The target was N-terminal acetyltransferase C complex subunit MAK31, from Kluyveromyces.

Target sequence: MNNLSSVKLHDLLGQALYVTLSETRSLTGKLIAIDCKANLLLDEVVENNEGHVRRMGLVSVPFAAVSSVKIKKELVSQIQAMKASIHSQYG

Starting nanobody binder, numbered sequentially along the chain: QVQLVESGGGLVQAGGSLRLSCAASGRTFNINSIGWFRQAPGKEREIVGAINLLTDTPYYADSVRGRVTISRDYAQNTVYLQMNSLKPEDTAVYYCAASRRVAVRDYSDESEYDYWGQGTQVTVSS

All structures and binding outcomes here came from computation, and none was measured.

The starting nanobody served as the first template. Editing L to M at position 54 and V to N at position 102 was predicted to disfavor binding. The binder's L54, in CDR2, had packed against target A16, L17, Y18 and K72, and its V102, in CDR3, against target A16, T28, G29 and E44. The design gave no reliable pose, so the cost could not be traced to either edit.

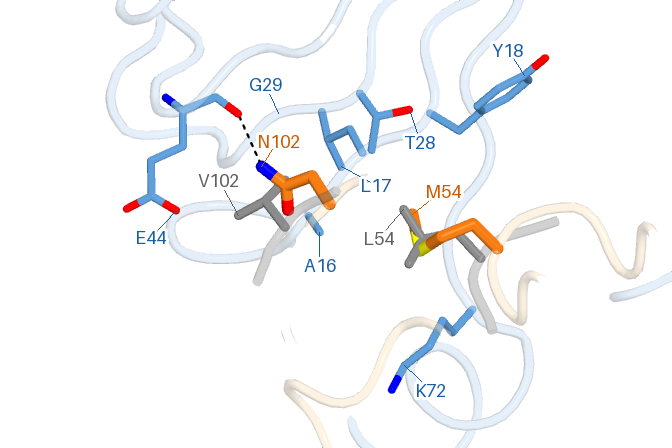
L to M at position 54 and V to N at position 102 near target A16, Y18, T28 and E44, with old side chains gray, new ones orange and target residues blue. These views use one predicted model apiece and draw its polar contacts as dashes; some don't hold up in repeat predictions, and the text doesn't count them.

For E to Y at position 112, in CDR3, the predicted call was worse. The glutamate had only grazed target R55, and the tyrosine design could not be placed with confidence. Removing a negative charge near that arginine may have mattered.

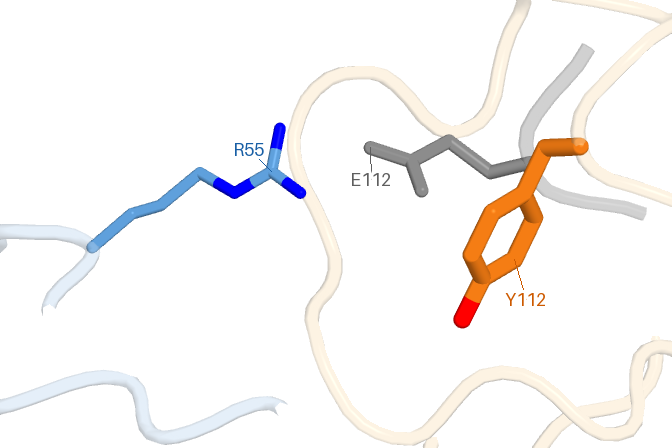
E to Y at position 112, beside target R55.

A to G at position 103: predicted binding improved over the template. This CDR3 alanine had packed on target T28 and V46, whereas glycine only brushed T28, E44, V46 and R55. The contacts did not explain the gain, though extra backbone freedom may have suited this particular loop. This design became the template.

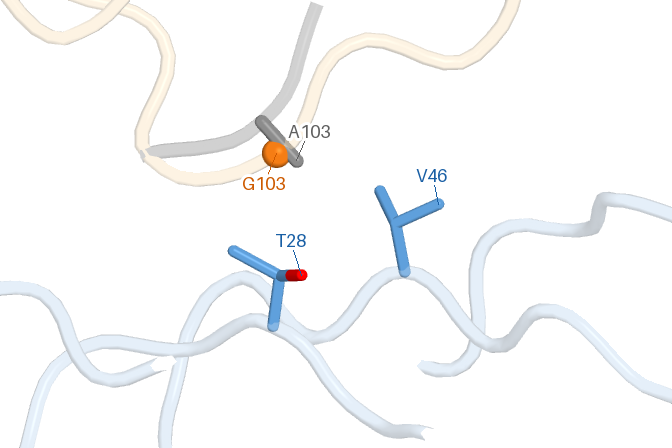
A to G at position 103, beside target T28 and V46.

All told, the design with R to S at position 101 and G to N at position 103 was predicted to bind far more weakly. Serine removed a positive charge near target R55 and lightly touched E44. Asparagine hydrogen-bonded to target T28 and the E44 backbone, packed on V46, and made a backbone hydrogen bond to R55. However, the pose shifted: binder L53 lost target K72, binder D56 lost its salt bridge to target K73, and binder V102 lost target T28. The local gains apparently did not repay those losses.

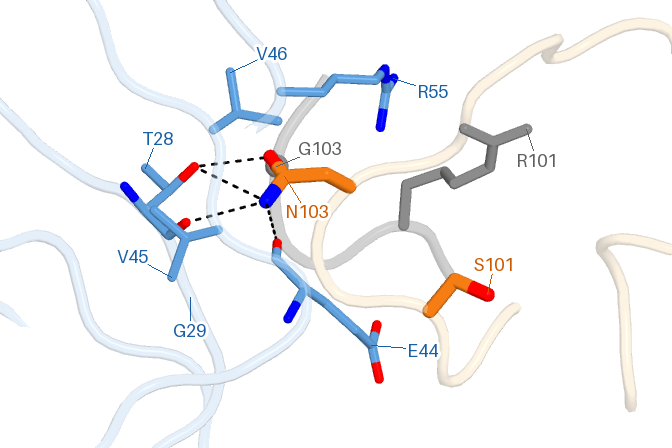
R to S at position 101 and G to N at position 103, near target T28, E44, V46 and R55.

With V to L at position 102 and R to T at position 105, the binder's modelled hold loosened greatly. In the template, V102 lay against target A16, T28, G29, K30 and E44, and CDR3's R105 against target V53 and R55. No dependable pose emerged. Leucine may have been too long for its site, but the threonine could also have contributed.

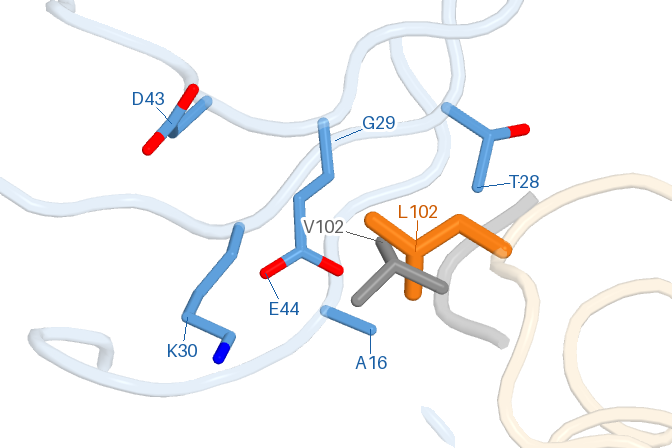
V to L at position 102, among target A16, T28, G29, K30 and E44.

Editing N to E at position 30, in CDR1, and G to N at position 103 was predicted to strongly disfavor binding. Binder N30 had scarcely reached target K72, and binder G103 had skimmed the surface around target T28 and V46. The new pose was uncertain. Both designs with asparagine at 103 had fared badly, suggesting limited room there, although each carried another edit.

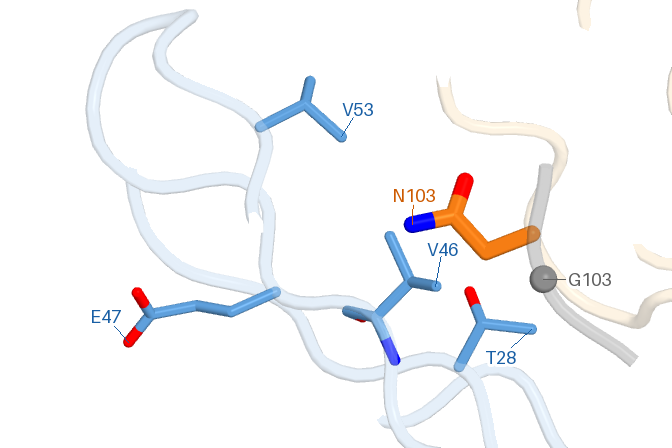
G to N at position 103, overlaid on the template's pose near target T28 and V46.

For L to F at position 54, the computed call was much worse. Leucine had fitted against target A16, L17, Y18 and K72, while phenylalanine yielded no trustworthy pose. Both side chains are hydrophobic, so the likely problem was the size and rigid shape of the ring.

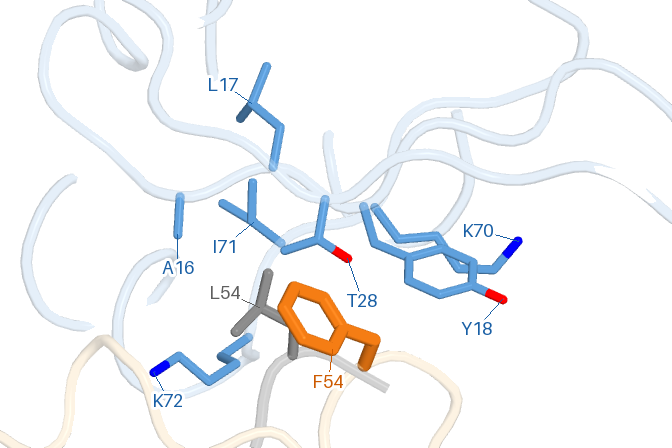
L to F at position 54, near target A16, L17, Y18 and K72.

R to Y at position 105: modelled binding deteriorated against the template. Arginine had packed on target V53 and R55, and tyrosine kept that packing while adding R54. The broader contact brought no benefit, and the contacts left the decline unexplained.

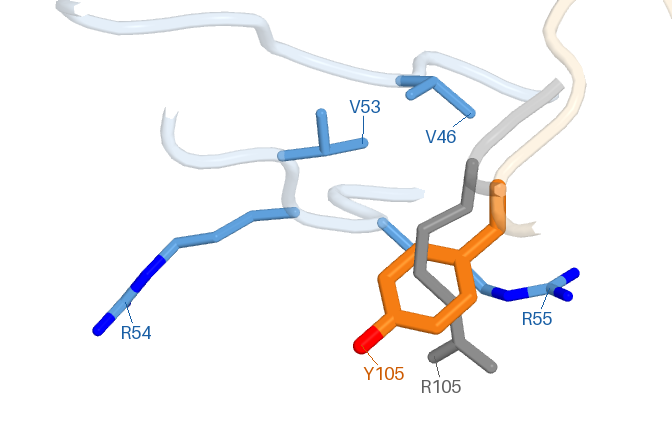
R to Y at position 105, beside target V53, R54 and R55.

Overall, the design with T to Q at position 55 and R to L at position 101 was expected to bind much more weakly. The CDR2 threonine had rested on target Y18, and the arginine had sat near the like charge of target R55. No convincing pose was found. Any relief of repulsion was seemingly outweighed by the longer glutamine, the loss of another role of the arginine, or both.

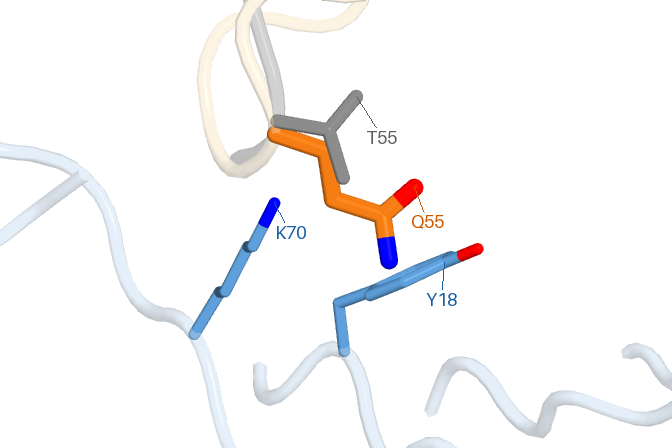
T to Q at position 55, overlaid on the template's pose near target Y18 and K70.

With F to V at position 29, the predicted hold was essentially unchanged, and the template was kept. Both residues made the same backbone hydrogen bond from CDR1 to target K72. A main-chain bond needs no particular side chain, which probably explained the tolerance.

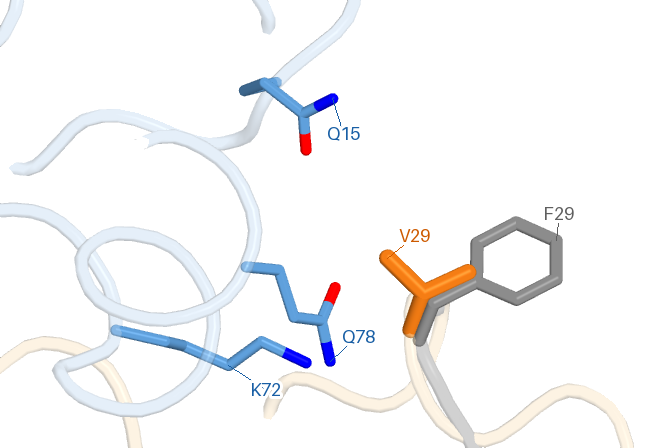
F to V at position 29, near target Q15, K72 and Q78.

Editing N to R at position 30 and R to Y at position 105 disfavored binding in the prediction. Like the asparagine, the new arginine hardly touched target K72, while tyrosine again added target R54 to V53 and R55. The tyrosine alone had already been unfavorable, and the edit at 30 did not rescue it.

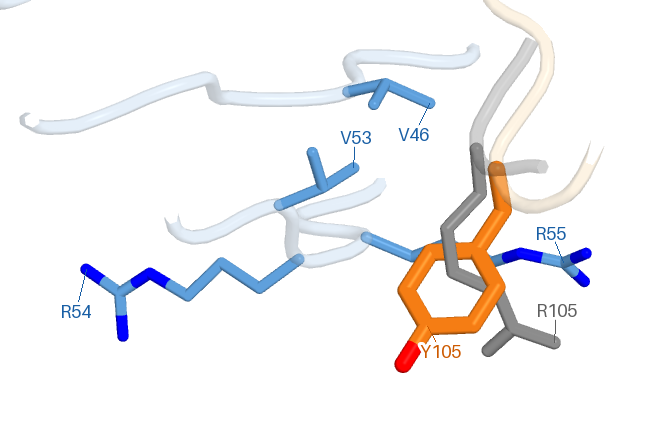
R to Y at position 105, near target V46, V53, R54 and R55.

For R to E at position 101 and V to L at position 102, the predicted call was far worse. Glutamate might in principle have turned repulsion from target R55 into attraction, but the design had no reliable pose. Leucine at 102 had now appeared in two large declines, consistent with crowding around target A16, T28 and G29, though never as a lone edit.

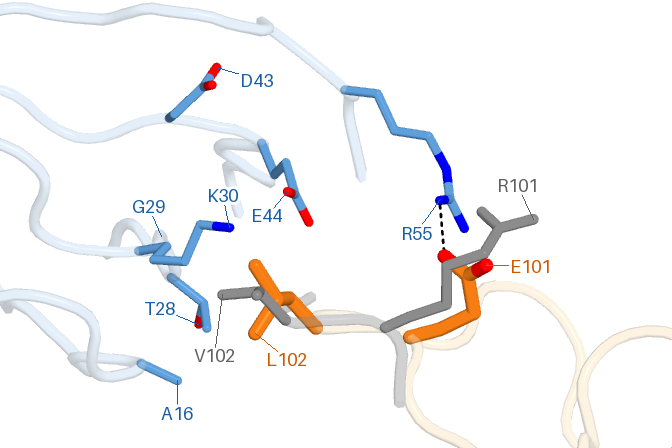
R to E at position 101 and V to L at position 102, near target A16, T28, E44 and R55.

L to I at position 54 with V to P at position 102: predicted binding improved greatly over the template. Isoleucine kept target A16 and Y18 and exchanged L17 and K72 for K70 and I71. Proline retained valine's partners, target A16, T28, G29, K30 and E44, while binder Y74 lost its packing on target E74. The branched isoleucine may have fitted its patch better, and proline may have stiffened CDR3 in a suitable shape, but their shares could not be separated. Both edits were carried into the new template.

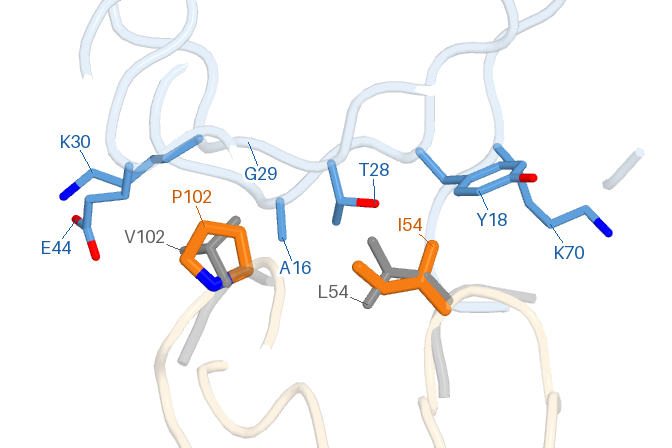
L to I at position 54 and V to P at position 102, near target A16, Y18, T28, G29 and K70.

All told, the design with P to V at position 102 and R to G at position 105 was predicted to bind far more weakly. Valine lacked proline's contact with target K30, glycine gave up packing on target V53 and only grazed V53 and R55, and binder I54 lost target K70. Both edits allowed more backbone motion, so a less ordered CDR3 was a plausible cause.

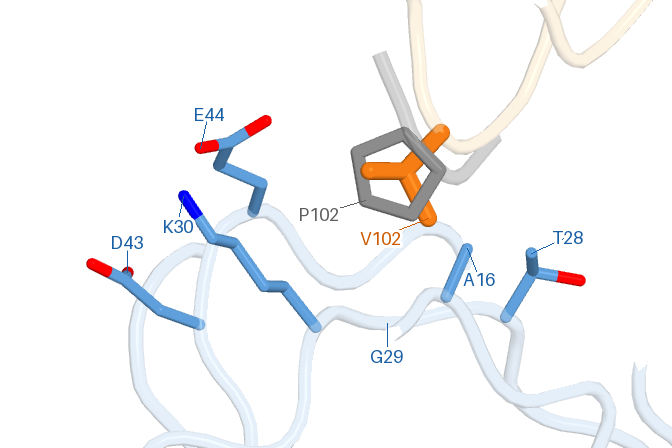
P to V at position 102, among target A16, T28, G29, K30 and E44.

With G to A at position 103, the modelled hold stayed about the same, and glycine was retained. Alanine restored packing on target T28 and V46, which glycine had merely brushed. Glycine's earlier advantage therefore seemed to depend on context, perhaps fading once proline constrained the neighboring backbone.

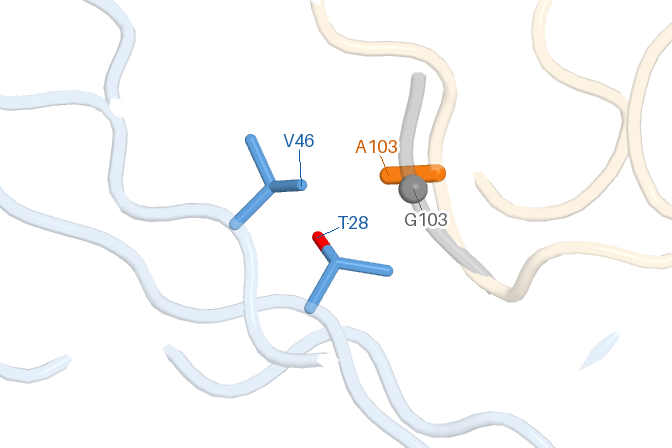
G to A at position 103, between target T28 and V46.

Editing T to S at position 55 and R to P at position 105 had a neutral predicted influence on binding, leaving the template in place. Serine still packed on target Y18, and proline moved from arginine's partner, target V53, to V46 and R55. Binder I54 traded target K70 for L17, and binder P102 lost target K30. Arginine at 105 thus appeared dispensable, at least in this pairing.

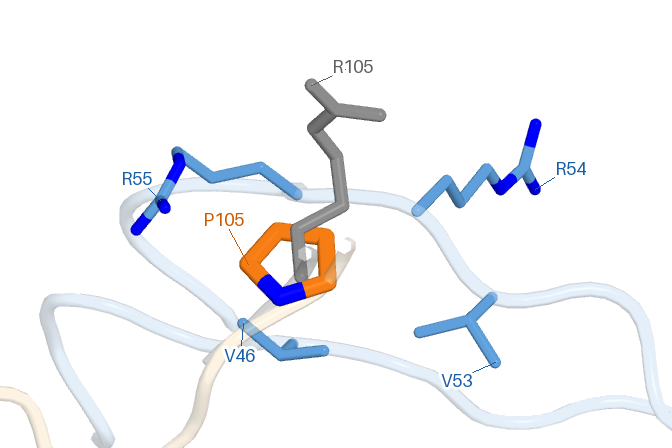
R to P at position 105, near target V46, V53 and R55.

For P to R at position 102, the computed call was much worse. Proline had nestled against target A16, T28, G29, K30 and E44, whereas the arginine design could not be confidently positioned. A long, charged side chain probably did not fit this site beside target K30, and proline's backbone restraint was also gone.

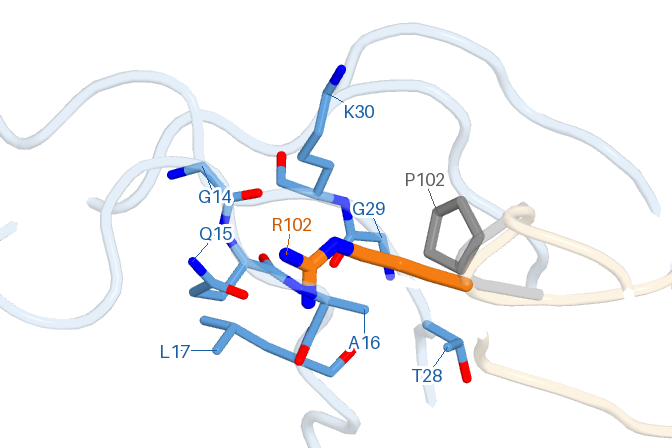
P to R at position 102, overlaid on the template's pose near target A16, T28, G29 and K30.

The best design overall carried A to G at position 103, L to I at position 54 and V to P at position 102. It was predicted to bind far better than the start, with moderate confidence in the modelled interface.

Final sequence: QVQLVESGGGLVQAGGSLRLSCAASGRTFNINSIGWFRQAPGKEREIVGAINLITDTPYYADSVRGRVTISRDYAQNTVYLQMNSLKPEDTAVYYCAASRRPGVRDYSDESEYDYWGQGTQVTVSS

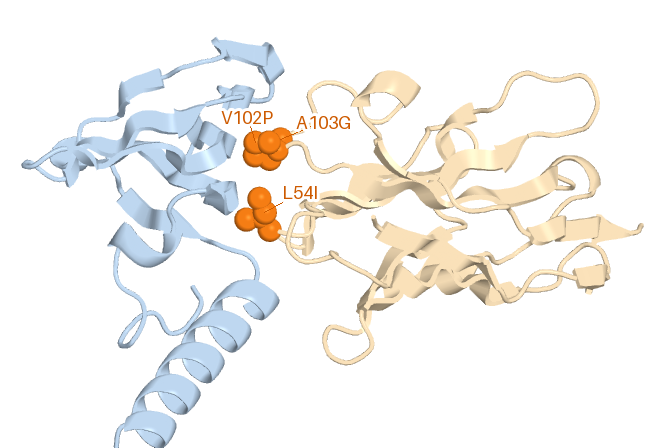
The final complex, with the target pale blue, the binder pale orange and the side chains that differ from the start as orange spheres.

The predictions favored compact, nonpolar residues at the main packing sites: isoleucine at binder position 54, against target A16, Y18, K70 and I71, together with proline at 102, against target A16, T28, G29, K30 and E44. They favored small residues next door, with glycine or alanine at 103 and threonine or serine at 55. Binder T28, F29 and I31 held target K72 through backbone hydrogen bonds, while salt bridges joined binder R72 to target E74 and binder E112 to target R55.

The clearest edits to avoid were phenylalanine at 54, arginine at 102, and tyrosine at 105 or 112. Leucine at 102, asparagine at 103 and replacements of binder R101 also fared poorly, though only in paired edits. On this target, the predictions appeared to favor a close fit and a well-shaped CDR3 over added bulk or extra contacts.